Student: Which surface of the target does this antibody Fv cover? The target is a DUF6233 domain-containing protein from Streptomyces niveus.

Target sequence: MPRDPRIRLEQLRFLYNIQLHHLRQTEHWIRVAEERVAEADSLKPPPPPQWGYSHARGDKPPTVHTWDCGMSGPKKPLTRDQALRALTVDQIPPCVYCTPDRDLGVLE

Starting Fv: VH: EVQLVESGGGLVQPGRSLRLSCAASGFTLEDSTNHWARQVPGKGLEWVSGINFDGIWEEYADSVKGRFAMSRDNAKNSLYLEMNSLRTEDTALYYCAKRSRIRPGGRRIIEEVWGQGTTVTVSS VL: DIQMTQSPSSLSASVGDRVTITCRASQSIKNYLSWYQQKPGKAPKLLINSTSNLQSGVPPWFSGSGSGTDFTLTISSLQPEDFATYYCQQGYLFPRTFGQGTKVEIK

Tutor: It covers a helix running from D81 to D90, plus neighboring strands and loops. Numbering is sequential along each chain; antibody residues are marked heavy or light, and the rest are the target's. Every structure and every effect on binding here is computed, not measured.

Student: The first design combines light G91→T and light L93→M. The glycine grazes Q91 and the leucine rests on P61. True or false: it would outperform the starting Fv.

Tutor: True, it is predicted to bind better, and it becomes the incumbent, the design to build on. The threonine hydrogen-bonds to Q91, while the methionine lies along D59, K60 and P61. Either could account for the gain.

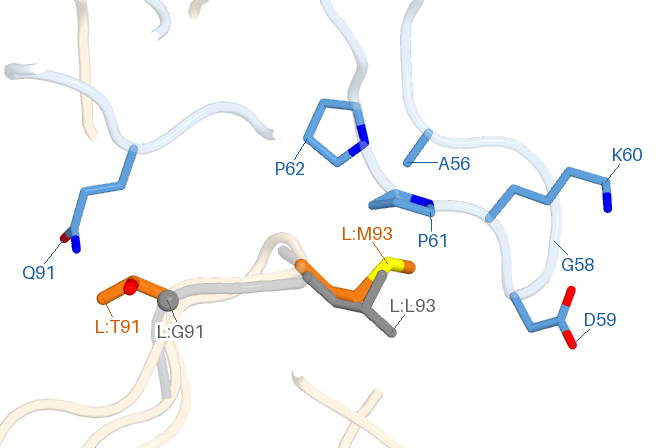
Light G91→T and light L93→M with Q91 and D59 to P62, showing old side chains in gray, new ones in orange and target residues in blue. In every panel, a dashed line is a polar contact in that particular model; the text follows the consensus of the predictions, so the two can differ.

Student: Heavy D31 makes a salt bridge and a backbone hydrogen bond with R85, and heavy R99 hydrogen-bonds to Q91. Is heavy D31→F with heavy R99→L likely to harm binding?

Tutor: Yes, likely harmful. The leucine sits against V89, but the phenylalanine finds no lasting partner, and light N49 also loses its bond to Q91. Hydrophobic side chains probably cannot repay the lost polar contacts.

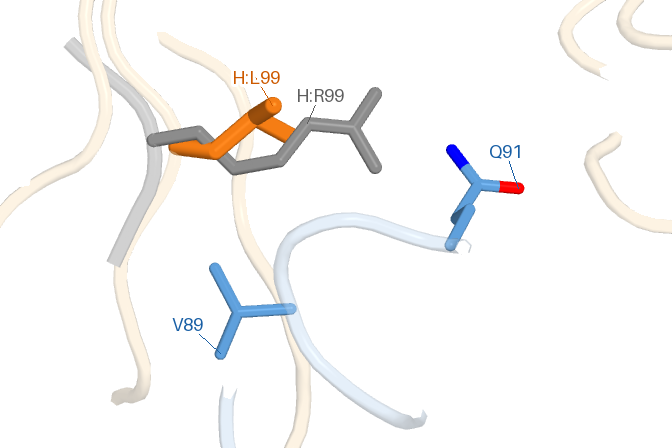
Heavy R99→L with V89 and Q91.

Student: Heavy T33 hydrogen-bonds to D90, and light Q27 brushes D59. Heavy I56 nestles against Y53, L78 and Q82, with a backbone bond to K76. Would heavy T33→N, heavy I56→Q and light Q27→H hurt how the antibody sticks?

Tutor: Yes, they're predicted to hurt badly. No reliable bound arrangement emerges, so I can only suspect a disturbed D90 bond or a polar glutamine on a largely hydrophobic patch.

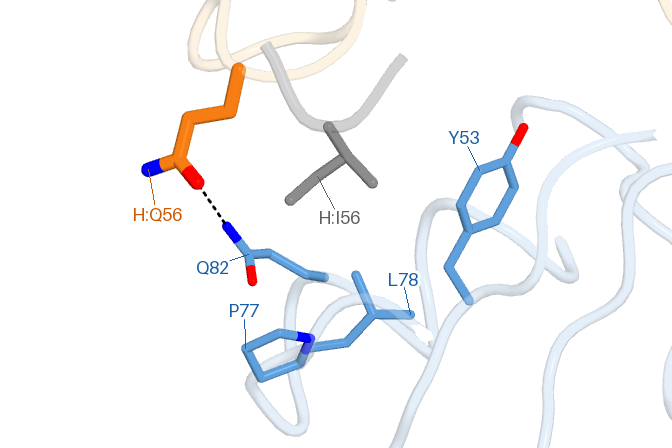
Heavy I56→Q with Y53, L78 and Q82.

Student: Take heavy S32→M, heavy F53→R and light R96→T. The serine skims R85, the phenylalanine leans on it, and the arginine bonds to D90's backbone. True or false: this design would outperform the incumbent.

Tutor: False, it should fall far short. Its placement is too uncertain to read contacts from. A positive charge beside R85 and loss of the D90 bond are both plausible causes.

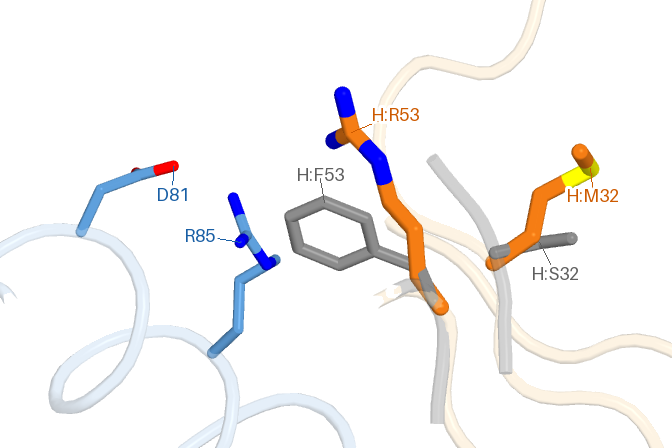
Heavy F53→R and heavy S32→M with D81 and R85.

Student: Is combining heavy I56→R, light S50→L and light F94→L likely to be harmful? The isoleucine covers the Y53 and L78 patch, the serine just reaches Q91, and the phenylalanine contacts P62 and I92.

Tutor: Yes, likely very harmful. The complex cannot be modelled with confidence. Arginine may suit that greasy patch poorly, though losing the light-chain ring could matter too.

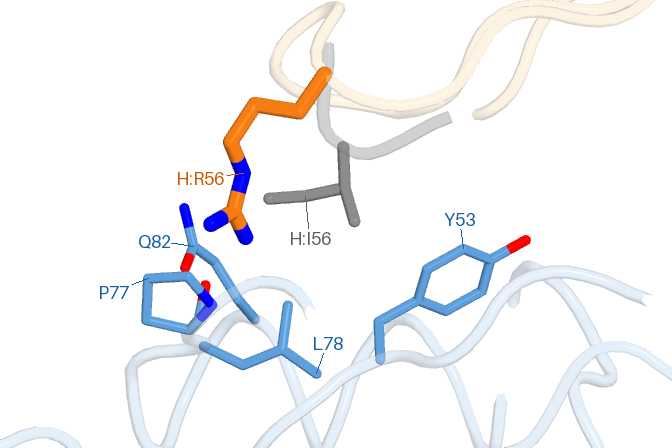
Heavy I56→R with Y53, L78 and Q82, the variant laid onto the earlier design's pose.

Student: Heavy R101 forms a salt bridge with D81 and lies against V89 and the similarly charged R85. Heavy I110 grazes T88 and V89. Would heavy R101→G with heavy I110→L hurt?

Tutor: No, likely no real effect, so the incumbent stays. The glycine hardly reaches V89, the leucine settles against it, and light N49 loses its Q91 bond. Relief from repulsion by R85 may offset the lost salt bridge.

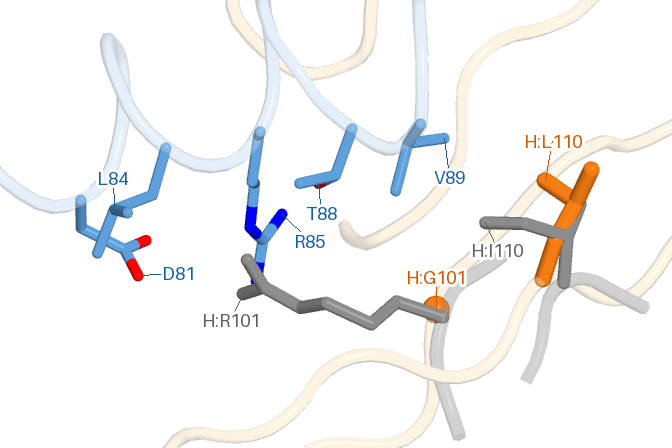
Heavy R101→G and heavy I110→L with D81, R85, T88 and V89.

Student: Consider heavy F53→D, heavy W57→Y and light Q27→N. The phenylalanine rests on R85, the tryptophan touches Y53 and bonds to D90, and the glutamine brushes D59. True or false: this would beat the incumbent.

Tutor: False, it is predicted to bind far worse. The tyrosine keeps the D90 bond but loses Y53, the aspartate scarcely meets R85, and the salt bridges to D81 and R85 disappear. The original rings may brace this whole region.

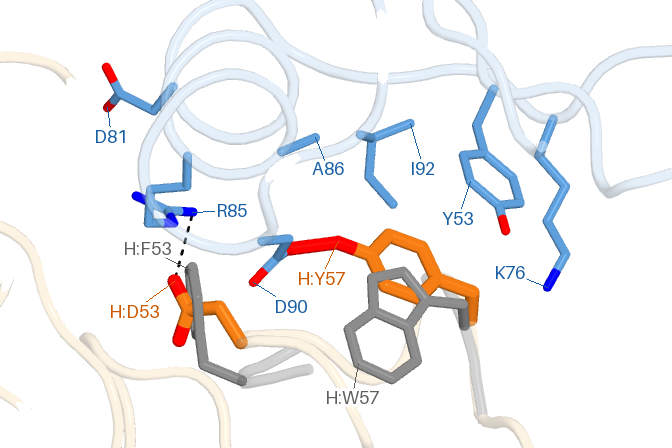
Heavy W57→Y and heavy F53→D with Y53, D81, R85 and D90.

Student: Is heavy R101→P with heavy I110→P likely to be harmful? That replaces the arginine contacting D81, R85 and V89, and the isoleucine skimming T88 and V89.

Tutor: No, likely neutral, and neither is kept. Heavy P101 rests on V89, while heavy P110 has no stable contact. Apparently neither original side chain is essential.

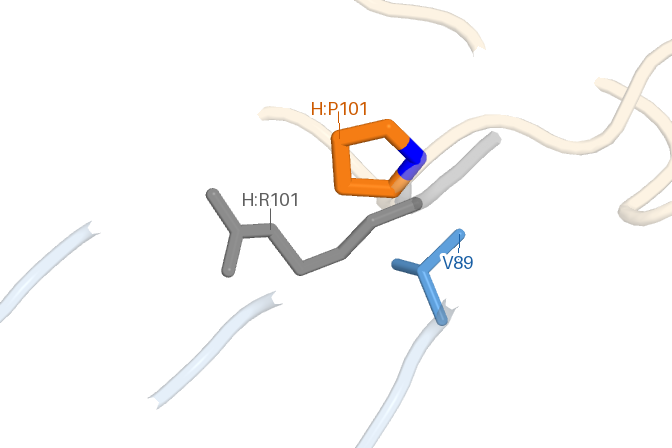
Heavy R101→P with V89, the old binder laid onto the new pose.

Student: Would heavy S32→Y with heavy R101→A weaken the grip? The serine only grazes R85, while the arginine has that D81 salt bridge.

Tutor: No, little change is expected, and the incumbent stands. The tyrosine finds no steady partner, the alanine brushes V89, and heavy D31 loses its salt bridge to R85. Both salt bridges therefore look dispensable.

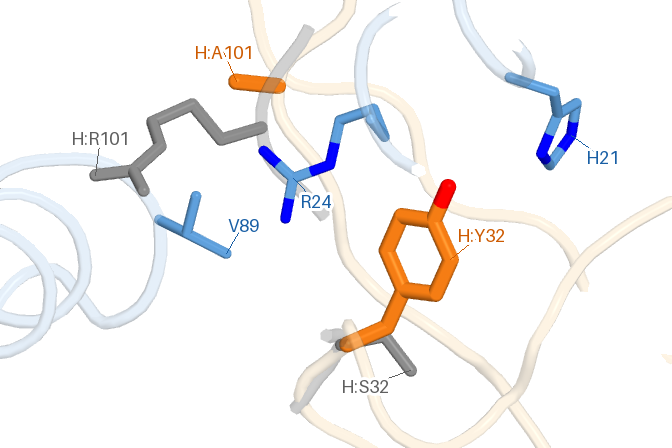
Heavy R101→A and heavy S32→Y with H21, R24 and V89, the old binder laid onto the new pose.

Student: Heavy T28→S, heavy R108→Q and heavy I109→Y all replace residues lacking consistent target contact in the incumbent. True or false: this design would outperform it.

Tutor: False, the two are predicted to tie, so nothing carries forward. Only the glutamine engages, hydrogen-bonding to T88. Such a bond may gain little over bonding to water.

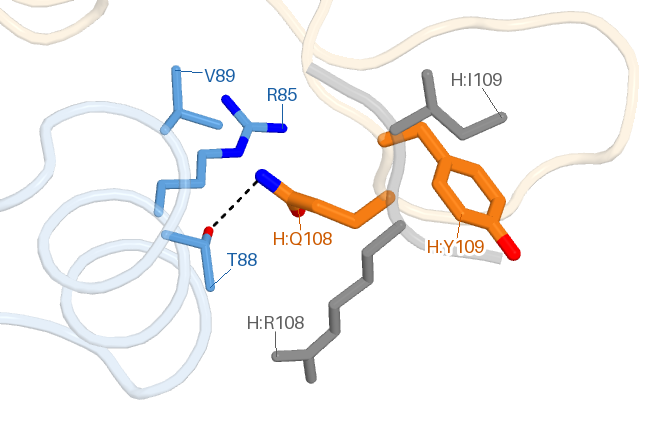
Heavy R108→Q and heavy I109→Y with R85, T88 and V89, the old binder laid onto the new pose.

Student: Heavy L29 has no lasting contact, heavy D54 touches and hydrogen-bonds to Q82, and light S50 skims Q91. Are heavy L29→V, heavy D54→G and light S50→Y likely to be harmful?

Tutor: No, likely beneficial, and all three enter the new incumbent. The valine makes no steady contact, the glycine grazes Q82, and the tyrosine brushes Q91 and E108. Elsewhere, heavy N52 bonds to D90, heavy F53 reaches Q82, and heavy G106 pairs backbones with L107, while heavy R99 releases Q91 and heavy R101 leaves V89. Glycine may let its loop settle differently, but no substitution can be credited alone.

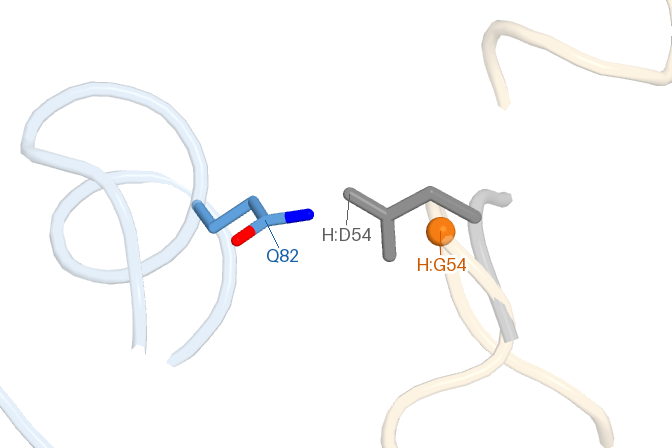
Heavy D54→G with Q82.

Student: Heavy R108 now bonds to the backbones of L87 and L107, and heavy I56 still covers Y53, L78 and Q82. Would heavy I56→W with heavy R108→M hurt?

Tutor: Yes, the pair is predicted to hurt. The tryptophan keeps the patch and adds A86, but the methionine merely rests on T88, and heavy G106 loses L107. The missing backbone bonds may be responsible, or tryptophan may be too bulky.

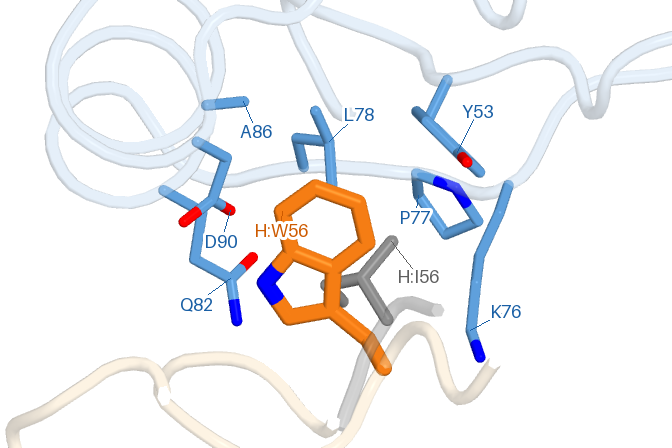
Heavy I56→W with Y53, L78, Q82 and A86.

Student: Heavy T33→I and light R96→Y each replace a hydrogen-bond partner of D90. True or false: this design would outperform the incumbent.

Tutor: False, it should underperform by a wide margin. The isoleucine presses on V89 and D90 without bonding, and the tyrosine only skims D90 and I92. Covering an aspartate while removing its polar partners is probably costly.

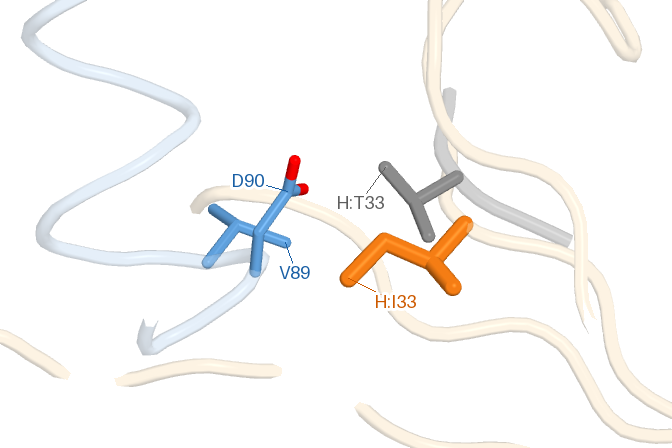
Heavy T33→I with V89 and D90.

Student: Heavy S100 grazes V89, heavy R101 contacts D81 and R85, and light Y92 spans P61 and P93. Are heavy S100→Y, heavy R101→K and light Y92→H likely to be harmful?

Tutor: Yes, likely severely so. The new tyrosine still only grazes V89, the lysine shifts onto V89, and the histidine loses P93. Heavy G106 also loses L107. Since heavy position 101 tolerates other replacements, I suspect the lost proline contact or the bulk at heavy position 100.

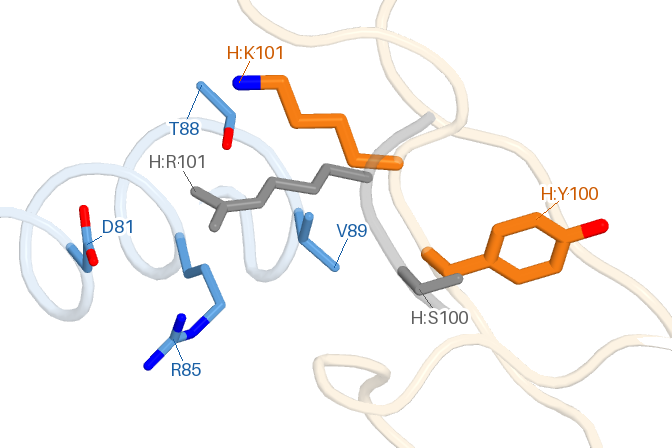
Heavy R101→K and heavy S100→Y with D81, R85, T88 and V89.

Student: Would heavy I56→V, heavy R101→W and light N49→T hurt? The isoleucine covers the Y53 patch, the arginine pairs with D81, and the asparagine bonds to Q91.

Tutor: No, likely no real effect, so the incumbent remains. The valine preserves the isoleucine's contacts, and the tryptophan spreads over L84, R85, T88 and V89, bonding to T88. However, the threonine scarcely reaches Q91, and the bonds to L87 and L107 vanish. Gains and losses may cancel.

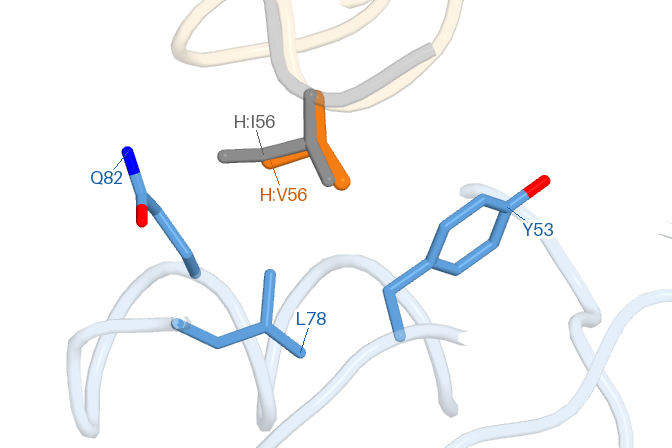
Heavy I56→V with Y53, L78 and Q82, the old binder laid onto the new pose.

Student: Light S34 brushes Q91, and light R96 bonds to D90's backbone. True or false: light S34→N with light R96→F would beat the incumbent.

Tutor: False, much weaker binding is predicted. The asparagine still brushes Q91, but the phenylalanine holds nothing steadily, and heavy R99 loses a bond to V89's backbone. Every design replacing light R96 fares far worse, which implicates it, although it never changes alone.

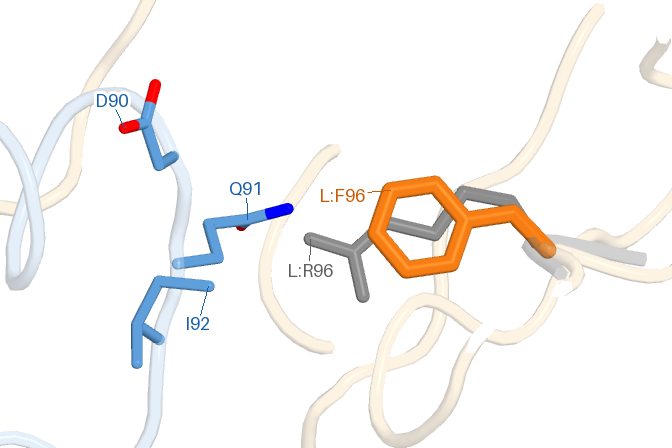
Light R96→F with D90, Q91 and I92.

Student: Which design is best overall?

Tutor: The one carrying heavy L29→V, heavy D54→G, light S50→Y, light G91→T and light L93→M. It is predicted to bind far better than the start, with a confidently modelled interface.

Final Fv: VH: EVQLVESGGGLVQPGRSLRLSCAASGFTVEDSTNHWARQVPGKGLEWVSGINFGGIWEEYADSVKGRFAMSRDNAKNSLYLEMNSLRTEDTALYYCAKRSRIRPGGRRIIEEVWGQGTTVTVSS VL: DIQMTQSPSSLSASVGDRVTITCRASQSIKNYLSWYQQKPGKAPKLLINYTSNLQSGVPPWFSGSGSGTDFTLTISSLQPEDFATYYCQQTYMFPRTFGQGTKVEIK

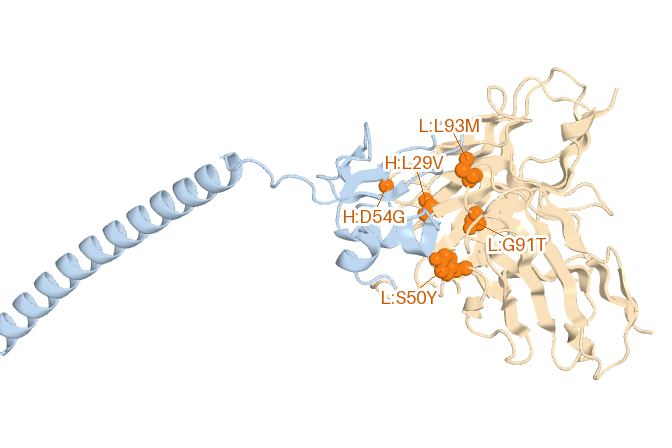
The final complex, with the target pale blue, the binder pale orange and side chains that differ from the start as orange spheres.

Student: So what does this target want from a binder?

Tutor: The substitutions come in groups, so individual roles are inferred. The predictions favor surrounding D90 with hydrogen-bond donors: heavy T33, heavy N52, heavy W57 and light R96. They favor a compact, branched hydrophobic residue at heavy position 56 against Y53 and L78. Aromatic rings suit the other surfaces, with heavy F53 on Q82 and R85, light Y92 on P61 and P93, and light F94 on P62 and I92. The gains come with, among other changes, glycine at heavy position 54 and a flexible methionine at light position 93 along K60 and P61.

Heavy position 101 accepts anything tried from glycine to tryptophan, except possibly lysine, and extra contacts alone promise no gain. The predictions argue against stripping polar partners from D90, putting polar or charged side chains at heavy position 56, and shrinking the aromatic residues that frame the site.